Edits to a minibinder against a bacterial GIY-YIG nuclease family protein

The target is a bacterial GIY-YIG nuclease family protein, or possibly one domain of it.

Target sequence: MRTCYVYILSSQTRTLYVGVTSDLSRRMAEHRAKIGSRFAAKYNVTRLVHVESFDSISEAIIREKQIKGWRRSKKLALIRMHNPRWRDLADEP

Starting binder: HRLLDMYERIPRDAEGILDFMREAIVENRREAQRRGSPEEEAIVYEMLGIFERSLDVAAAEEDMDPEEFQRQLEALLEEFRGALLRYLAAAAQ

Predicted starting complex, target first:
């Protein structure tokens, strides 16, 4: 059973991208290399500011849709709750 | 099959296509888990990968020529349909 992740990427101006994947390392590398996402490349949306882990694809998909549907202010509040310094979580060991 | 009927009726904008993919993945994952089928589960992960790329395309909508956007989105939807057909064939065994 593979762990699935819902994550939020941010640019320097806090443009946000909500994604879901079963391979977080691969997706972060793809976003950082600007391969496969014109949005991430154009707006430099590469900083991993929020991650949630799930044992189930179904739970991850439901959560992604929930977060994607939130107003920007609610997405920002979620990030601030656990990452007030806006650190790139992909750079942490 | 219900998911194939839905495929024929969905709105072909980004929101409609993404919602269809979400519903199909959630339903198919639940059934594959219930049957304990590694083959079905592998196809569900393939569907998730297509959904990941669909999220990338959808995020870039305002930065693409509208005809290119529609072509890329429709191509991903057709790829997803192919995976769905393979899933249904595996589930029928």
């Amino acid at each position: 059973m593979r762990t699935c992740y819902v994550y939020i990427l941010s640019s320097q101006t806090r443009t946000l991208y909500v994604g879901v994947t079963s391979d977080l390392s691969r997706r972060m590398a793809e976003h950082r290399a600007k391969i496969g996402s014109r949005f991430a490349a154009k707006y430099n949306v590469t900083r991993l500011v929020h991650v949630e882990s799930f044992d189930s694809i179904s739970e991850a998909i439901i959560r992604e849709k929930q977060i994607k549907g939130w107003r920007r202010s609610k997405k920002l509040a979620l990030i601030r709750m656990h990452n007030p310094r806006w650190r790139d979580l992909a750079d942490e060991p | 099959h219900r998911l194939l009927d839905m495929y024929e009726r969905i709105p072909r904008d980004a929101e409609g296509i993404l919602d269809f993919m979400r519903e199909a993945i959630v339903e198919n994952r639940r059934e594959a888990q219930r049957r304990g089928s590694p083959e079905e589960e592998a196809i569900v992960y393939e569907m998730l990968g297509i959904f990941e790329r669909s999220l990338d395309v959808a995020a870039a909508e305002e930065d693409m020529d509208p005809e290119e956007f529609q072509r890329q989105l429709e191509a991903l939807l057709e790829e997803f349909r192919g995976a769905l057909l393979r899933y249904l064939a595996a589930a029928a065994q």

All structures here are computed, as is every judgment of whether an edit strengthens, weakens or preserves binding.

The first candidate is E52R, and what it does, basically, is reduce predicted binding sharply relative to the template, the best design so far. Binder E52, in helix 3, hydrogen-bonds to target T21 and forms salt bridges with target R26 and R27. The variant cannot be placed reliably on the target, probably because it loses those partners and brings a positive charge toward the arginines.

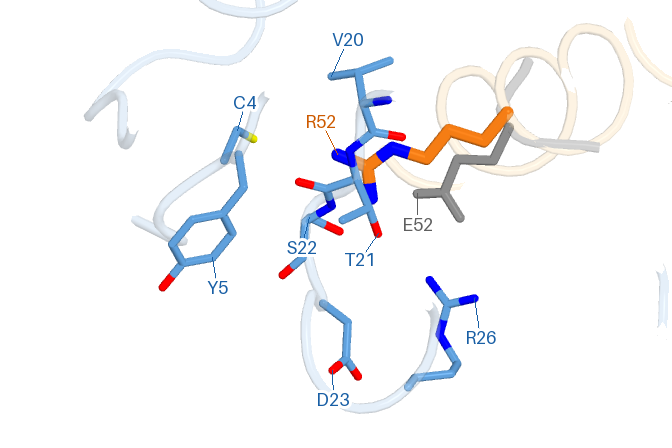
E52R overlaid on the earlier design's pose near target T21, S22 and R26, with the old side chain gray, the new one orange and target residues blue. In every panel, a dashed line is a polar contact in that particular model; the text counts only contacts that most of the models share.

The F51I variant is predicted to associate far less readily than the template. Binder F51, also in helix 3, rests against target V20 and E64. Isoleucine yields no dependable model of the complex. Hydrophobicity alone seems insufficient here, and the reach and flat face of the ring may matter.

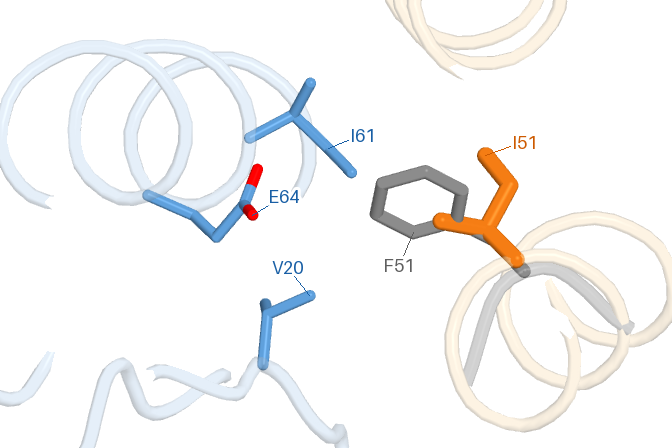
F51I overlaid on the earlier design's pose, with target V20, I61 and E64.

Predicted binding by the E52L variant falls far short of the template's, and its position on the target is uncertain. Leucine can offer neither the hydrogen bond to target T21 nor the salt bridges to R26 and R27. Since it adds no positive charge, losing the carboxylate appears to be damaging in itself.

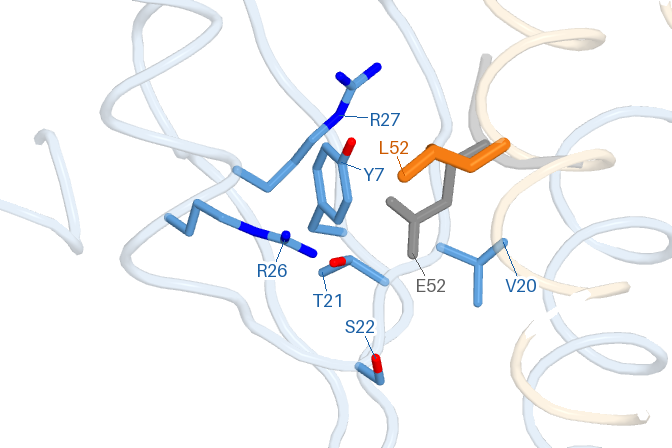
E52L beside target T21, R26 and R27.

If the binder carries D19E, it is expected to bind much less strongly. Position 19, in helix 2, forms a salt bridge with target K65 before and after the edit. Elsewhere, binder V26 loses target I61, binder L48 loses target S22, and binder F51 loses target E64. The longer side chain may preserve its charge pair at the cost of shifting the helices.

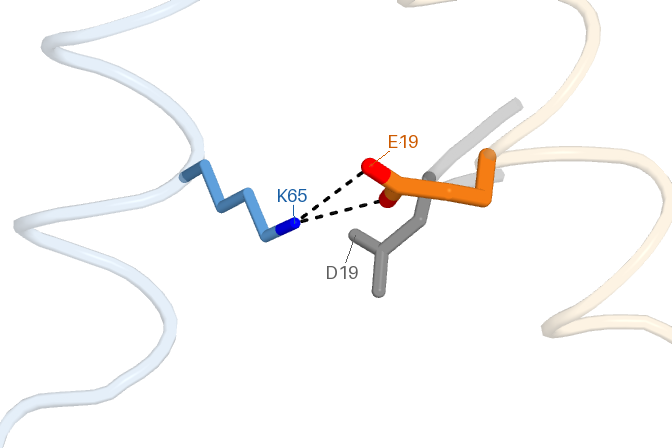
D19E beside target K65.

Should F69H be made, predicted recognition of the target improves. Neither residue at this helix 4 position touches the target consistently, although binder E52 gains a hydrogen bond to the backbone of target S22. Any effect is presumably indirect, and the contacts do not establish its cause. F69H is carried forward in the new template.

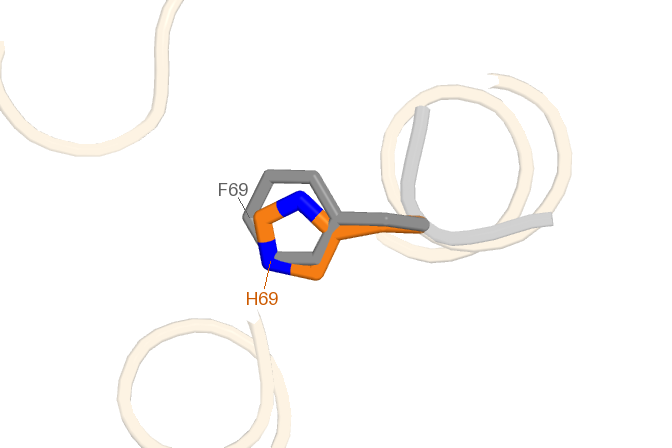
F69H, with no target residue close enough to be drawn.

F51M weakens predicted binding. Where the binder's phenylalanine lies against target V20 and E64, methionine only grazes them. The penalty is smaller than with isoleucine, perhaps because a flexible chain can occupy some of the ring's space, but neither aliphatic residue matches the aromatic one.

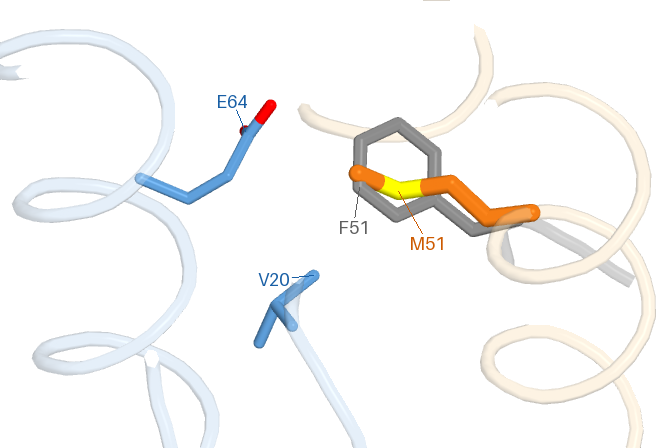
F51M beside target V20 and E64.

What E52I does is cut predicted binding severely, leaving no trustworthy bound arrangement. Isoleucine cannot reproduce the binder glutamate's hydrogen bonds to target T21 and the S22 backbone, or its pairing with R26 and R27. Together with the arginine and leucine results, this points to a need for an acidic side chain.

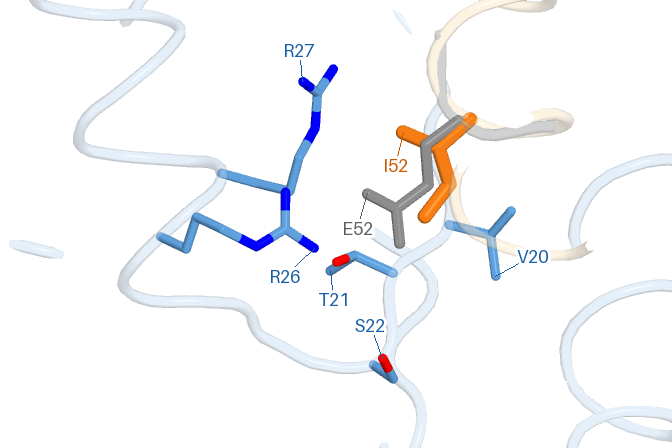
E52I overlaid on the earlier design's pose, with target T21, S22, R26 and R27.

The M64V variant is modelled to associate about as readily as the template. Binder M64 sits in a loop and leans on target R38. The shorter valine hardly reaches that residue, and the salt bridge from binder E68 to R38 also disappears. Both contacts seem dispensable, but the edit brings no gain and M64 stays.

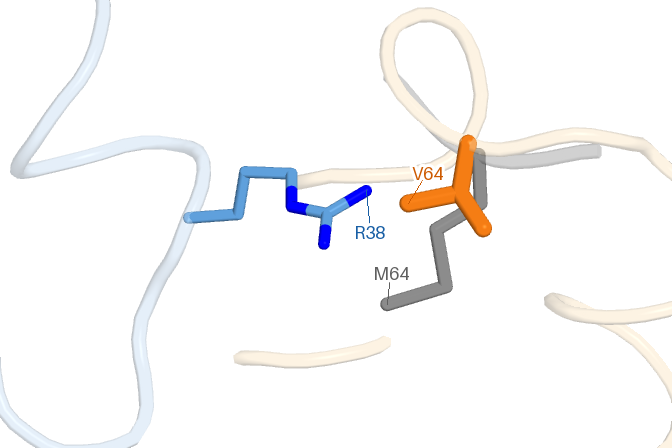
M64V beside target R38.

Computed binding by the R22W variant trails that of the template by a wide margin. Binder R22, in helix 2, lies along target I61 and K65 and forms a salt bridge with E64, despite the nearby positive charges of K65 and K68. Tryptophan gives no reliable placement. Removing that repulsion apparently cannot make up for losing the salt bridge, adding a bulky ring, or both.

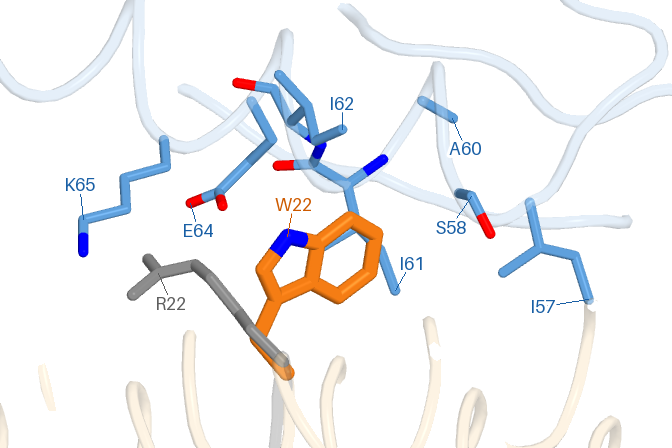
R22W overlaid on the earlier design's pose, with target I61, E64 and K65.

With L55W, the binder is expected to hold the target far less strongly. Binder L55, in helix 3, touches target E64, whereas tryptophan hydrogen-bonds to E64 and reaches target K68. Binder L48 gains target T21, while binder E52 loses its bond to the target S22 backbone. The new contacts look attractive, but accommodating the ring may disturb the fit of the helix.

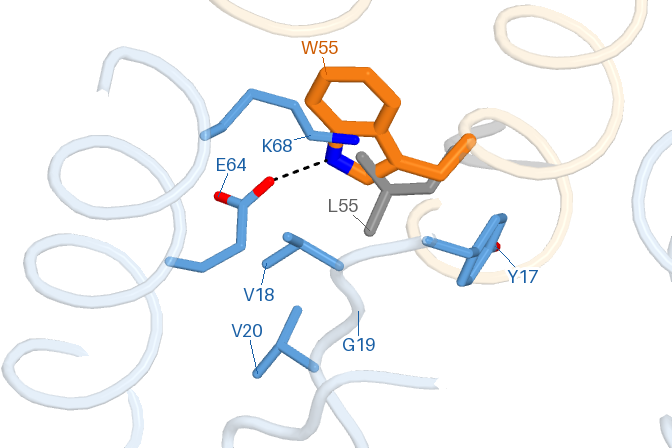
L55W beside target Y17, V18, E64 and K68.

Should Y45L be made, predicted recognition deteriorates greatly. Binder Y45, in helix 3, hydrogen-bonds to the backbone of target R2 and contacts R2, S22 and I57. Leucine retains only the packing against R2, and binder E68 loses its salt bridge to target R38. The tyrosine's span across these residues probably matters, with its hydrogen bond as a possible contributor.

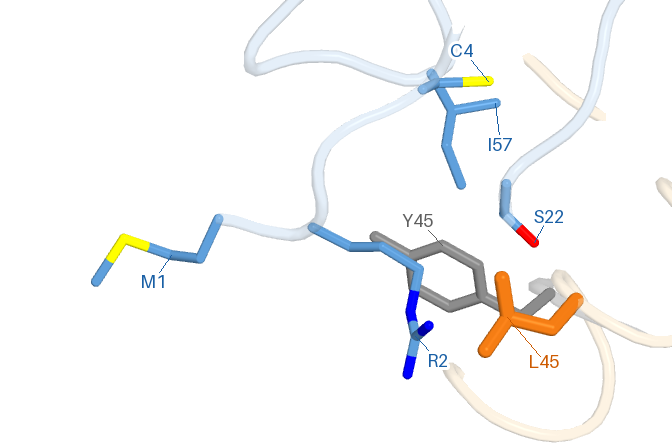
Y45L beside target R2, S22 and I57.

L48Y greatly weakens predicted binding. In the template, binder L48 in helix 3 contacts target S22 and I61. Tyrosine keeps these and adds V20, T21 and I57, but its neighbors give ground: binder R29 loses target I57, binder Y45 loses target S22, and binder E52 loses its bond to the S22 backbone. The ring seems to crowd a space that leucine already fits.

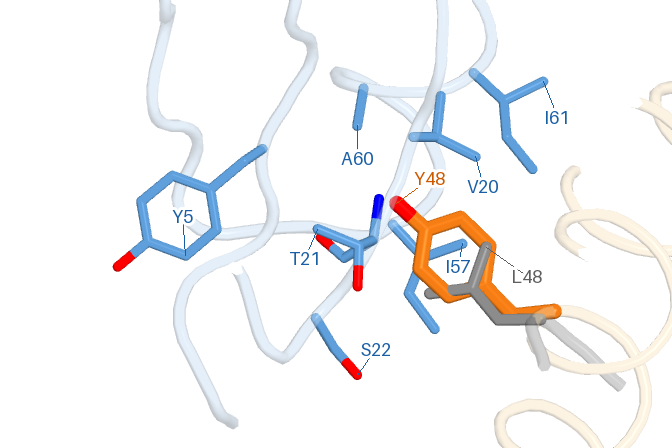
L48Y among target V20, T21, S22, I57 and I61.

What D56N does is lower predicted binding drastically. Binder D56, in helix 3, hydrogen-bonds to target Y17, forms a salt bridge with R27 and sits against G36 and S37. The variant has no convincing docked structure. Asparagine is nearly the same size and can still form hydrogen bonds, so the missing negative charge is the likeliest cause.

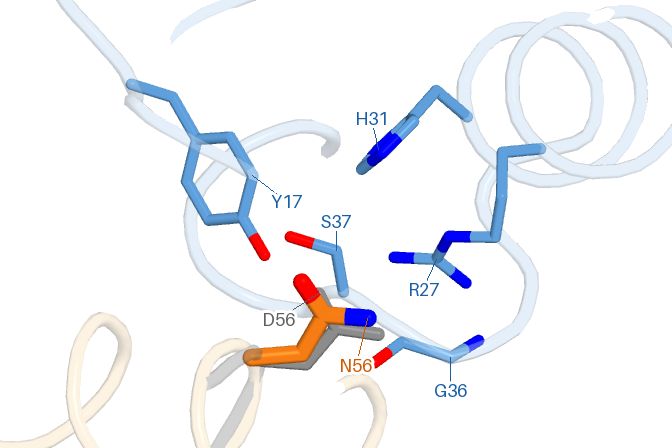
D56N overlaid on the earlier design's pose, with target Y17, R27, G36 and S37.

The L55R variant is predicted to associate less readily than the template. Arginine adds to leucine's contact with target E64 a salt bridge to that residue and a hydrogen bond to the V18 backbone, but it also lies against the like-charged K68. Binder L48 trades target I61 for T21, and binder F51 picks up I61. As with tryptophan, a larger side chain may unsettle the packing, here with charge repulsion as a further cost.

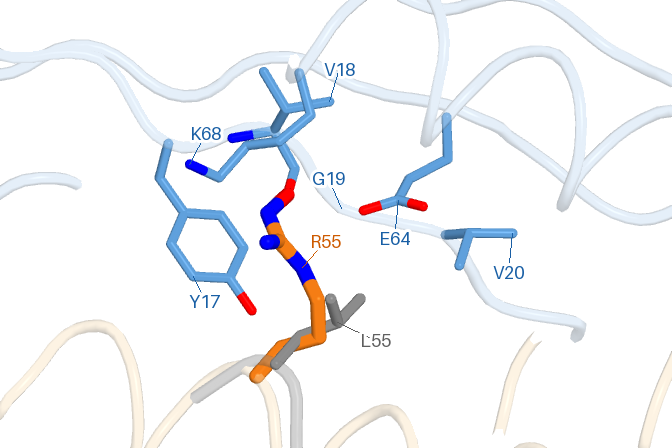
L55R beside target V18, E64 and K68.

Predicted binding by the L55A variant resembles that of the template, which is retained. Alanine gives up target E64 and only brushes Y17 and K68. Binder L48 gains target T21, while binder Y45 and E52 lose their bonds to the target backbone and binder E68 loses target R38. Those particular links appear expendable, and position 55 seems to tolerate shrinking much better than enlargement.

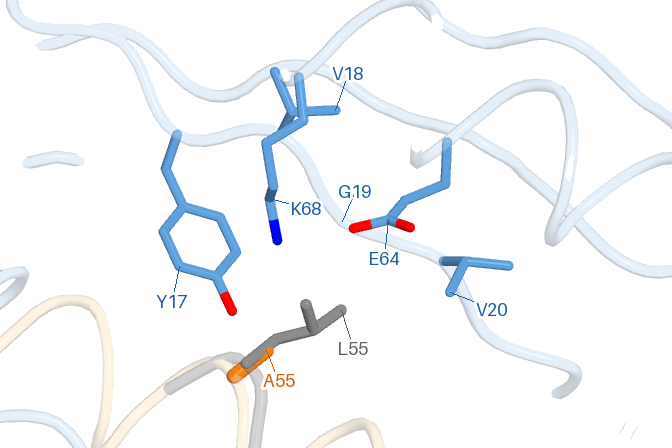
L55A beside target Y17, E64 and K68.

If the binder is edited by L48W, it is expected to bind much more weakly. Tryptophan keeps target I61, drops S22 and reaches V20, T21 and I57. Binder Y45 loses target S22 and its bond to the R2 backbone, and binder F51 loses target E64. As with tyrosine, a large ring here probably displaces useful neighbors.

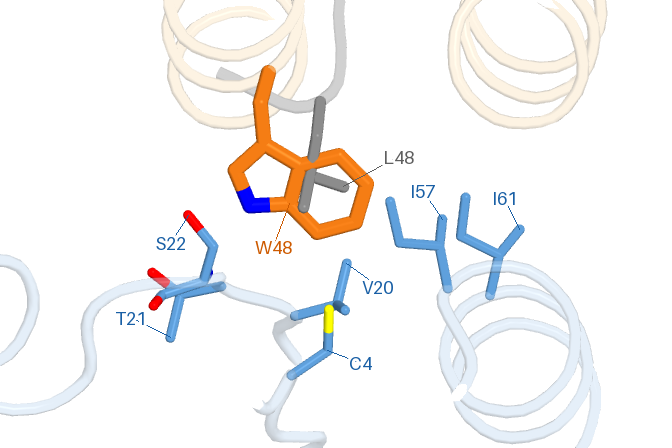
L48W among target V20, T21, S22, I57 and I61.

Should R29S be made, predicted recognition improves. Position 29, in helix 2, touches target I57 as either arginine or serine. With the smaller residue, binder R30 reaches target S58 and binder E41 reaches target M1, while binder R22 is no longer close in charge to target K65. Binder L48 exchanges target I61 for V20, and binder E52 loses its bond to the S22 backbone. Removing a long side chain may let this end of the binder settle closer. R29S is carried forward.

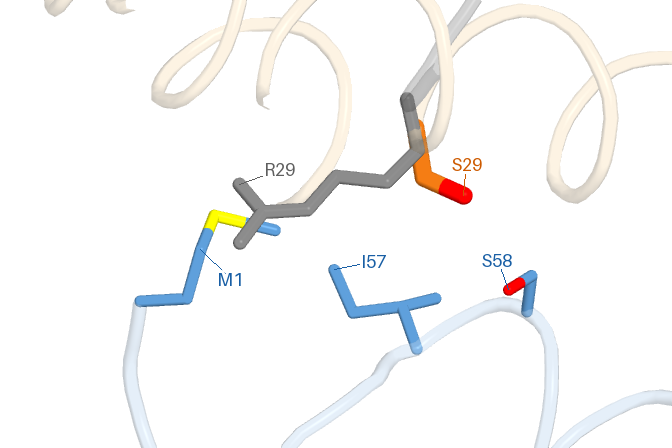
R29S beside target M1, I57 and S58.

The best design overall combines F69H and R29S. It is predicted to bind far better than the starting binder, with a confidently modelled interface.

Final binder: HRLLDMYERIPRDAEGILDFMREAIVENSREAQRRGSPEEEAIVYEMLGIFERSLDVAAAEEDMDPEEHQRQLEALLEEFRGALLRYLAAAAQ

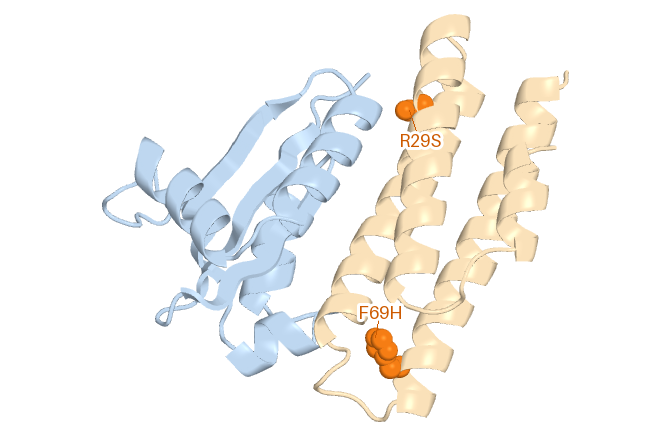
The final complex, with the target pale blue, the binder pale orange and the side chains that differ from the start as orange spheres.

For this target, the predictions favor a binder whose helix 3 presents acidic side chains to the basic patch: E52 toward target R26 and R27, and D56 toward target R27 and Y17. They favor aromatic residues at binder Y45, spanning target R2, S22 and I57, and at binder F51, over target V20, I61 and E64, with a moderately sized leucine at 48 between them. In helix 2, they favor the short acid D19 opposite target K65, R22 opposite target E64, and a small residue at 29 beside target I57. Histidine at binder position 69 is preferred to phenylalanine for reasons the contacts leave open, while binder positions 55 and 64 accept smaller side chains without benefit.

The predictions argue against removing the charges at binder positions 22, 52 and 56, lengthening D19, replacing the rings at 45 and 51 with aliphatic chains, and adding bulk at 48 or 55. On this surface, a larger side chain that touches more of the target can still give a design with weaker predicted binding.